# Mutating a minibinder against a peptidyl-prolyl isomerase

The target is a peptidyl-prolyl cis-trans isomerase from Candidatus Hydrogenedentes.

Target sequence: MQRAQAGDRVAVNYRVTRMDGEVVDASPEGETLELVIGANRHLPGFETAVLGMAPGESRELVLPPEEAFGVFDPELVVEIAAEHFPEGRIPETGRRFVMETADGGRSLLTVVAVDGDQVVVDANHPLVGEALRVELSLSAILGPGGEPETAVTA

Starting binder: MSRRKPKIIRKRITLYDSDSKRYKTYEVEKWVDEEKGELYIVLDGIEPRISLDAEFKPYLSKPISKKFLKKFLQALKEGKILLDFLFR

A model of the two together, with the target as the first chain:
Amino acid sequence: MQRAQAGDRVAVNYRVTRMDGEVVDASPEGETLELVIGANRHLPGFETAVLGMAPGESRELVLPPEEAFGVFDPELVVEIAAEHFPEGRIPETGRRFVMETADGGRSLLTVVAVDGDQVVVDANHPLVGEALRVELSLSAILGPGGEPETAVTA
Amino acid sequence: MSRRKPKIIRKRITLYDSDSKRYKTYEVEKWVDEEKGELYIVLDGIEPRISLDAEFKPYLSKPISKKFLKKFLQALKEGKILLDFLFR
């Protein structure tokens, strides 16, 4: 029986919910997420949960915050003096920016407050501190893992 | 999907690194795609892309390291990185 192991490229279906039941991410109907186990491009708890699965197998688990979006870190919240912005160009509260790195890292920067002389930016993920319920199924083991699609540059 | 050539702005910044007890100089490249509102910033050899995203959706992607984020945020707080990526 073939089981998913580090280095394999696999296709999975998944559904991620908050503990209150809200769906926050899911594979689209009829589509799969392809990933290389051990490439370290996805939440660590998600990659760990795929290890050892056989095709057709399903798992349900709860990822603690440390294996999902982490625990709240107050050092990721900074106050920026409004004078550091060009005149008239202060961003609105709620403005969001996605930051991505070539190794697949993603983080969100959110303007969480604008107080006359300060702008507060928070780099904690909106789901920081939350455990997540993950339902996943292994659709296929596609063969030995290859390079992630990282060859494209700007 | 083809990528238009963004406007590239390059700048060097110097930050104190308390772990190594030395100042380190970083290259910052800002890539601006005005049609998509995308910004790309390269810092410390890591090439993060910053995109304006009106819809937030969580992704299964791993977060960017806290060490990098803290250095980026400190540089932002000190005015050493161009802040125009926070607006258009």

Every structure and binding outcome here is a computer prediction, not a measurement.

## Design 1

Binder Glu47, in strand 4, grazes target Glu100, Thr101 and Ala102, while binder loop residue Phe87 rests on target Phe85 and Pro91. Do p.Glu47Leu and p.Phe87Leu leave binding unchanged?

No, predicted binding goes up, and this becomes the running best. Leu47 makes no lasting contact, and Leu87 moves onto target Phe97. The smaller side chain may suit this aromatic patch, but either mutation could be responsible.

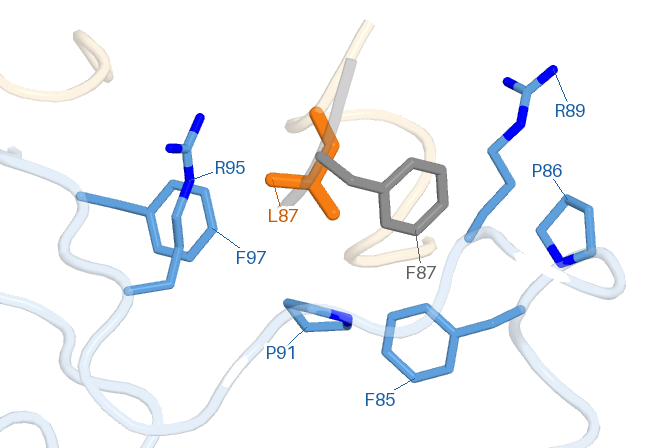
Binder p.Phe87Leu (old side chain gray, new orange) is shown with target Phe85, Pro91 and Phe97 (blue). These views use one predicted model apiece and draw its polar contacts as dashes; the discussion ignores those that don't recur across predictions.

## Design 2

Leu73, in the binder's helix, nestles against target Leu76, Val78 and Ala123. In the following loop, Leu83 touches target Phe85 and Phe97, and Asp84 touches target Pro86 and Arg89. Should p.Leu73Tyr, p.Leu83Met and p.Asp84Val go into affinity maturation?

No; they are predicted to undermine binding severely and are dropped. The binder cannot be placed reliably, so its new contacts are unknown. Tyrosine may be too bulky for the aliphatic site that Leu73 fills.

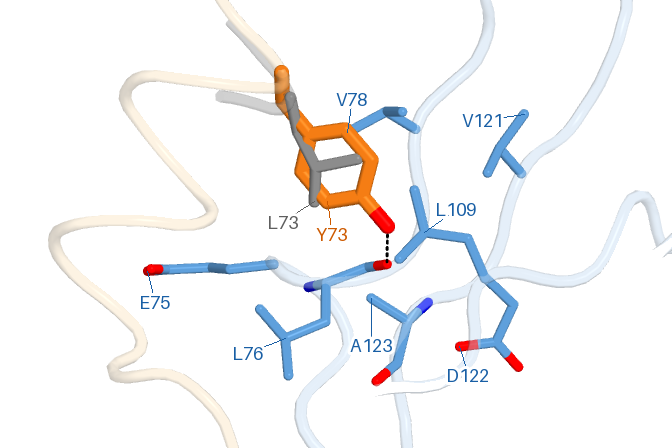
Binder p.Leu73Tyr is shown with target Leu76, Val78 and Ala123.

## Design 3

Binder Arg49, in strand 4, holds target Glu100 through a backbone hydrogen bond and a salt bridge, and binder Leu73 fills its aliphatic site. Is it true that p.Arg49Lys and p.Leu73Trp would impair recognition?

True, predicted recognition is greatly impaired, and the running best stands. Again no trustworthy pose emerges. Both designs with an aromatic residue at position 73 fare badly, which suggests crowding.

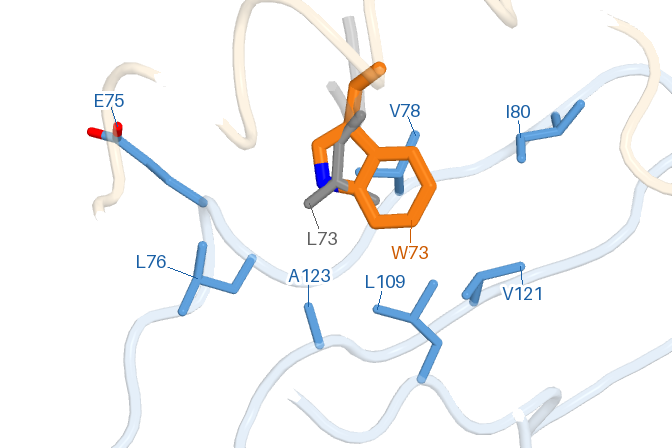
Binder p.Leu73Trp is shown with target Leu76, Val78 and Ala123.

## Design 4

Binder loop residue Arg3 has no stable target partner, while Arg49 pairs with target Glu100. Would p.Arg3Lys and p.Arg49Lys impair recognition?

No, predicted recognition stays about steady, and neither is kept. Lys49 preserves the backbone bond and packing, though here it loses the salt bridge. This tolerance points to Trp73 as the likely problem in design 3.

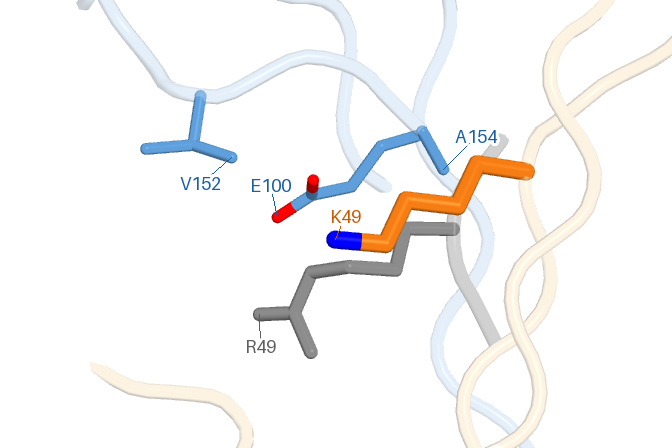
Binder p.Arg49Lys is shown with target Glu100.

## Design 5

Binder Ser51, in strand 4, pairs backbones with target Val98, and the binder's helical Leu76 leans on target Ile80. Do p.Ser51Ile and p.Leu76Lys leave binding unchanged?

No, predicted binding drops sharply, and both are discarded. There is no dependable pose to inspect. Putting a charge against hydrophobic target Ile80 is a plausible cost, although Ile51 may contribute.

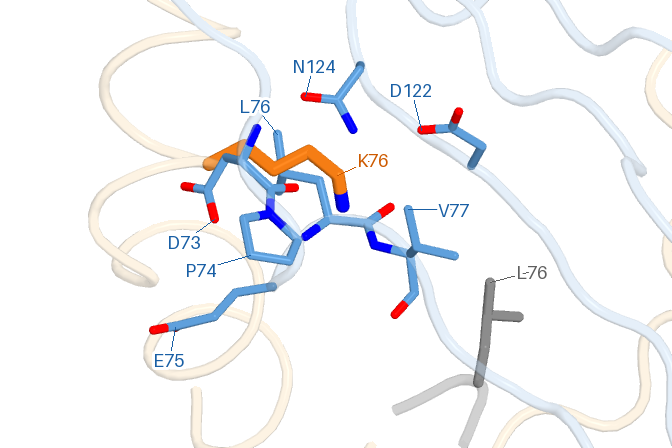
Binder p.Leu76Lys, overlaid on the earlier pose, is shown with target Asp73, Glu75 and Leu76.

## Design 6

Binder loop residue Ser61 touches target Arg106, and helical Phe72 covers target Met99. Should p.Ser61Met and p.Phe72Ile go into affinity maturation?

They are optional; predicted binding seems unaffected, and the running best stays. Met61 adds contact with target His42, while the shorter Ile72 only brushes target Met99. The gain and loss may cancel.

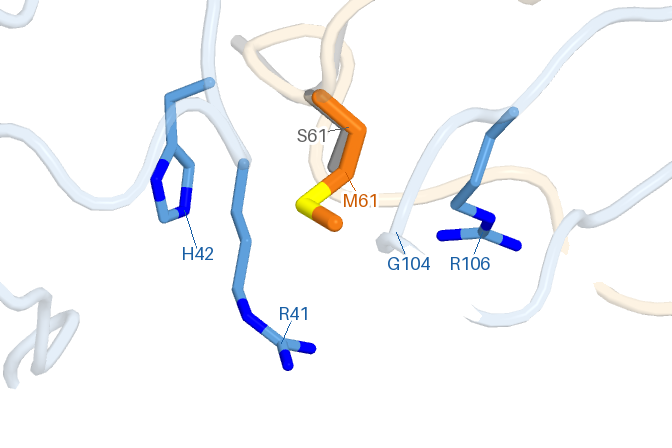
Binder p.Ser61Met is shown with target His42 and Arg106.

## Design 7

Binder loop residue Leu60 sits against target Tyr14, Val16 and Phe46 and bonds to the backbone of target Leu43. Binder Pro48 touches target Met99, Ser61 touches target Arg106, and Asp84 touches target Pro86 and Arg89. Does binding rise after p.Pro48Tyr, p.Leu60Met, p.Ser61Leu and p.Asp84Ile?

No, predicted binding falls, and none is kept. The binder shifts: Met60 leaves the hydrophobic site, Leu61 extends to target Leu108 and His125, Tyr48 adds target Thr101, and Ile84 merely skims target Pro86. Losing the Leu60 anchor probably outweighs the new contacts, though that mutation is not tested alone.

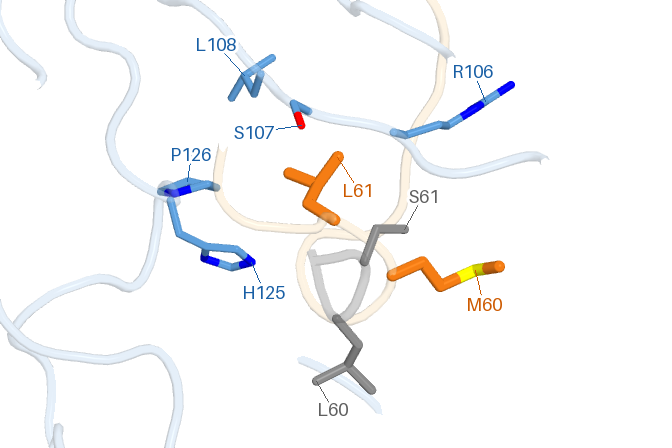
Binder p.Ser61Leu and p.Leu60Met are shown with target Arg106, Leu108 and His125, with the old binder overlaid on the new pose.

## Design 8

Binder loop residue Phe56 lies across a patch including target Val98, Arg106, Leu108 and His125. Binder Lys62 hydrogen-bonds to the backbones of target Asn40, Arg41 and Arg106 and forms a salt bridge with target Asp103. Is it true that p.Phe56Tyr and p.Lys62Arg would impair recognition?

Not true; predicted recognition improves, and both join the running best. Tyr56 covers less of the patch, Arg62 retains those polar bonds, and binder Leu86 and Leu87 gain packing against target Phe97 and Phe85, respectively. The mutated residues' own contacts do not explain the gain.

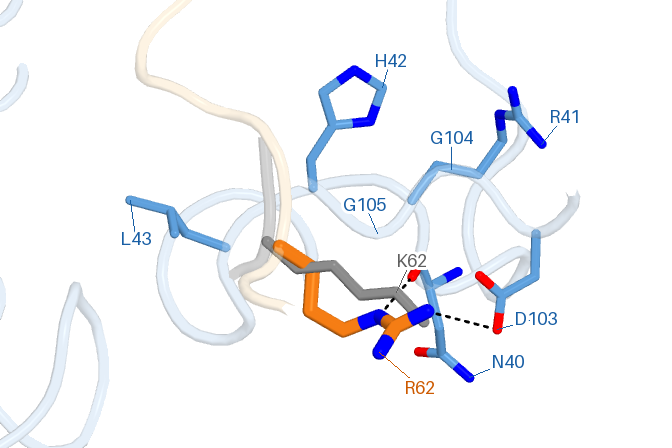
Binder p.Lys62Arg is shown with target Asn40, Arg41 and Asp103.

## Design 9

Binder loop residue Tyr59 touches target Asp25, His125 and Leu127, Ser51 pairs with target Val98, and Ser61 meets target Arg106. Do p.Ser51Gln, p.Tyr59Gln and p.Ser61Tyr leave binding unchanged?

No, predicted binding goes down, so all are dropped. Gln51 keeps its backbone pairing and Tyr61 adds target His42, but Gln59 retains only a backbone hydrogen bond to target Asp25. The lost aromatic packing is a likely cause.

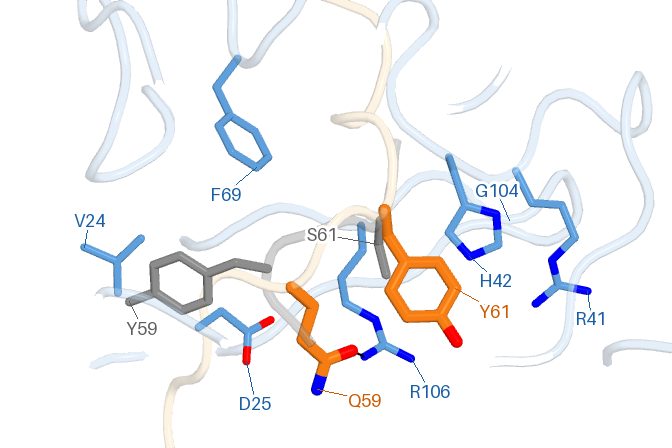
Binder p.Tyr59Gln and p.Ser61Tyr are shown with target Asp25, His42 and Arg106.

## Design 10

In binder strand 4, Arg49 pairs with target Glu100, and Leu52 lies against target Arg95 and Phe97. Just beyond, Ala54 grazes target Arg96. Should p.Arg49Lys, p.Leu52Met and p.Ala54Lys go into affinity maturation?

Yes; they seem to boost predicted binding and enter the running best. Lys49 and Met52 keep the same partners, salt bridge included, while Lys54 finds no regular contact. Binder Asp53 gains packing against target Arg96, perhaps reflecting a better-seated strand, but no single mutation earns the credit.

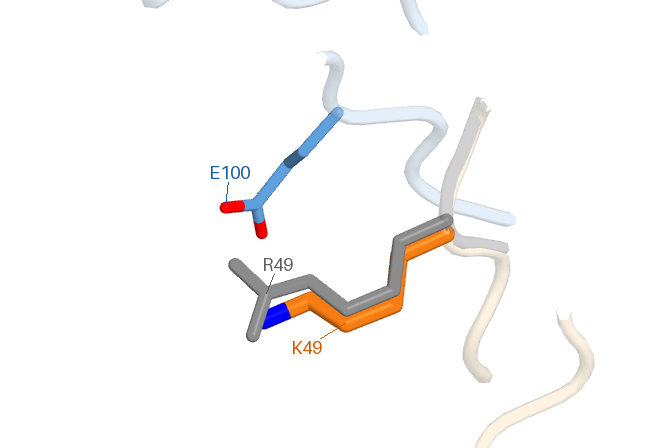
Binder p.Arg49Lys is shown beside target Glu100.

## Design 11

Binder loop residue Ile64 fits among target Met99, Thr101 and Gly105 to Ser107, and its backbone hydrogen-bonds to that serine. Binder Met1 and Ile8 lack steady contacts. Does binding rise after p.Met1Asn, p.Ile8Val and p.Ile64Pro?

No, predicted binding falls steeply, and the running best stands. Asn1 and Val8 remain unengaged, while Pro64 loses target Met99 and the hydrogen bond. Proline has no amide hydrogen to donate and constrains the backbone, which probably explains the drop.

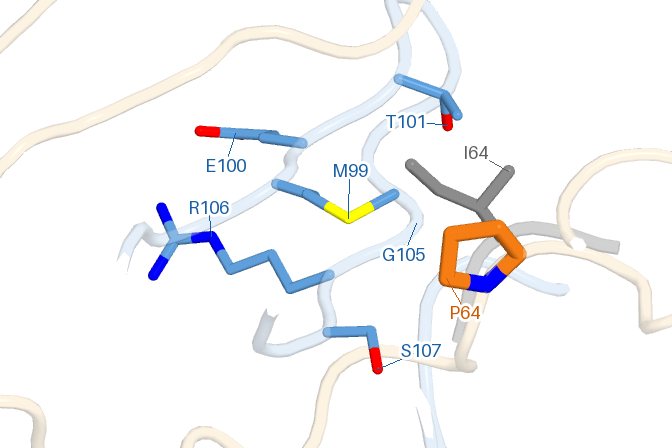
Binder p.Ile64Pro is shown with target Met99, Thr101 and Ser107.

## Design 12

Binder Pro48, in strand 4, touches target Met99, and Tyr59 touches target Val24, Asp25 and His125. Binder Met1 is unengaged, and helical Lys77 skims target Glu79, Ile80 and His84. Would p.Met1Asn, p.Pro48Ala, p.Tyr59Phe and p.Lys77Arg impair recognition?

No, predicted recognition improves, and all four are carried forward. Phe59 moves to target Arg106, Ser107 and Leu108, while contacts at the other three positions are unchanged. Binder Leu47 gains a backbone bond with target Ala102. Removing proline may let the strand pair further, and the relocated ring may also help.

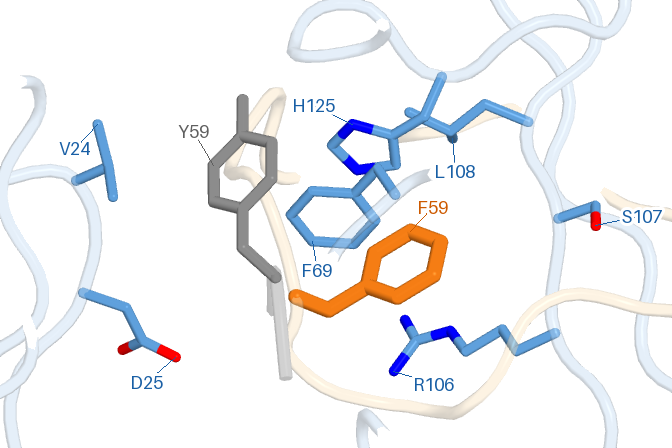
Binder p.Tyr59Phe is shown with target Val24, Asp25, Arg106 and Leu108.

## Design 13

Binder Phe59 spans target Arg106 to Leu108, and binder Leu76 touches target Ile80. Do p.Phe59Trp and p.Leu76Ile leave binding unchanged?

Yes, predicted binding is essentially unchanged, and neither is adopted. Trp59 keeps only target Arg106, perhaps offset by binder Arg62 gaining bonds to target Asp103. Ile76 still meets target Ile80, suggesting that another aliphatic residue serves there.

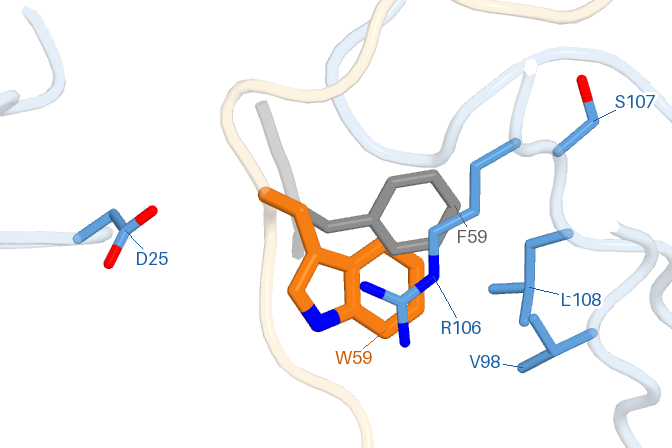
Binder p.Phe59Trp is shown with target Arg106, Ser107 and Leu108.

## Design 14

Binder Lys7 and Lys36, in loops, and Lys30, in strand 2, have no persistent target contacts. Should p.Lys7Glu, p.Lys30Thr and p.Lys36Thr go into affinity maturation?

They are optional; predicted binding hardly changes, and they are left out. The replacements also stay off the interface, which probably explains why their charge matters little.

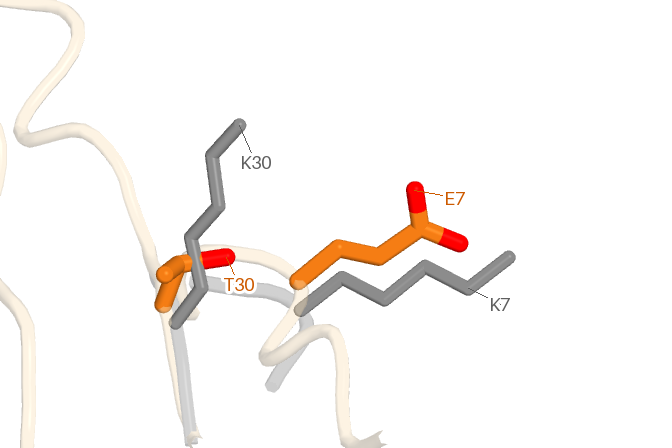
Binder p.Lys7Glu and p.Lys30Thr are shown, with no target residue near enough to draw.

## Design 15

Binder Tyr56 now only brushes target Arg96, and helical Glu78 grazes target His84. Does binding rise after p.Tyr56Phe and p.Glu78Arg?

No, predicted binding stays about flat, and neither is kept. Phe56 settles against target Arg96, while Arg78 remains peripheral. The hydroxyl at position 56 seems dispensable in this background.

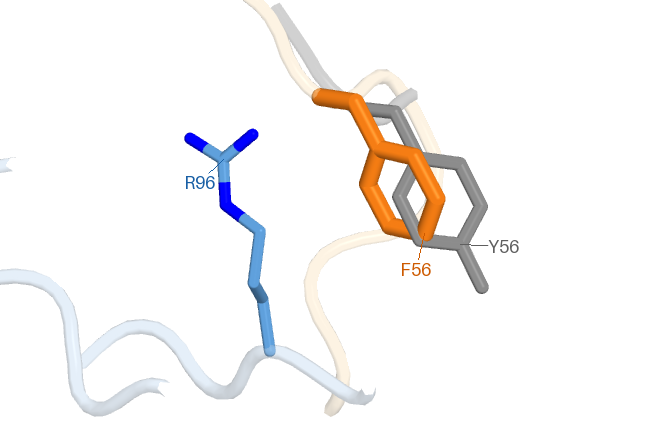
Binder p.Tyr56Phe is shown with target Arg96.

## What the predictions favor

Design 12 is the overall best, with a confidently modelled interface and far better predicted binding than the start. It combines the mutations of designs 1, 8, 10 and 12.

Final binder: NSRRKPKIIRKRITLYDSDSKRYKTYEVEKWVDEEKGELYIVLDGILAKISMDKEYKPFLSRPISKKFLKKFLQALREGKILLDFLLR

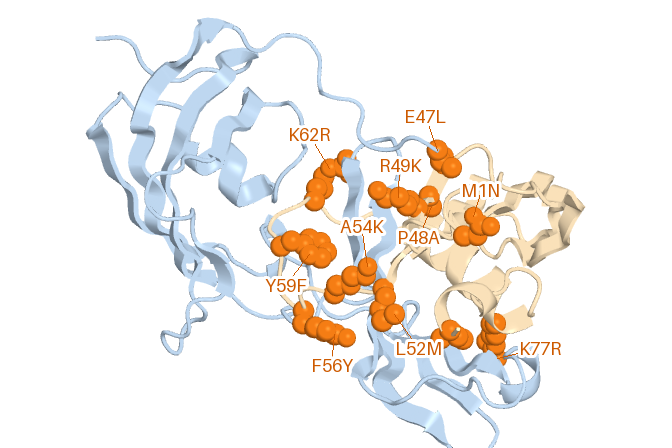
The final complex shows the target in pale blue, the binder in pale orange and the mutated side chains as orange spheres.

The predictions favor backbone pairing of binder positions 47, 49, 51 and 53 with target Ala102, Glu100, Val98 and Arg96. Lysine or arginine serves at 49, and alanine may suit 48 better than proline.

In the binder's loop, they favor an aromatic ring at 59, leucine at 60 against target Tyr14, Val16 and Phe46, a basic residue at 62, and isoleucine with its backbone bond at 64. Beyond it, they favor aliphatic side chains at 73 and 76, near target Val78 and Ile80, and hydrophobic ones at 86 and 87, against target Phe97.

They disfavor designs with bulky aromatics at binder position 73, lysine at 76, proline at 64, glutamine at 59 or a displaced residue 60. Because mutations arrive in groups, each of these preferences remains an inference.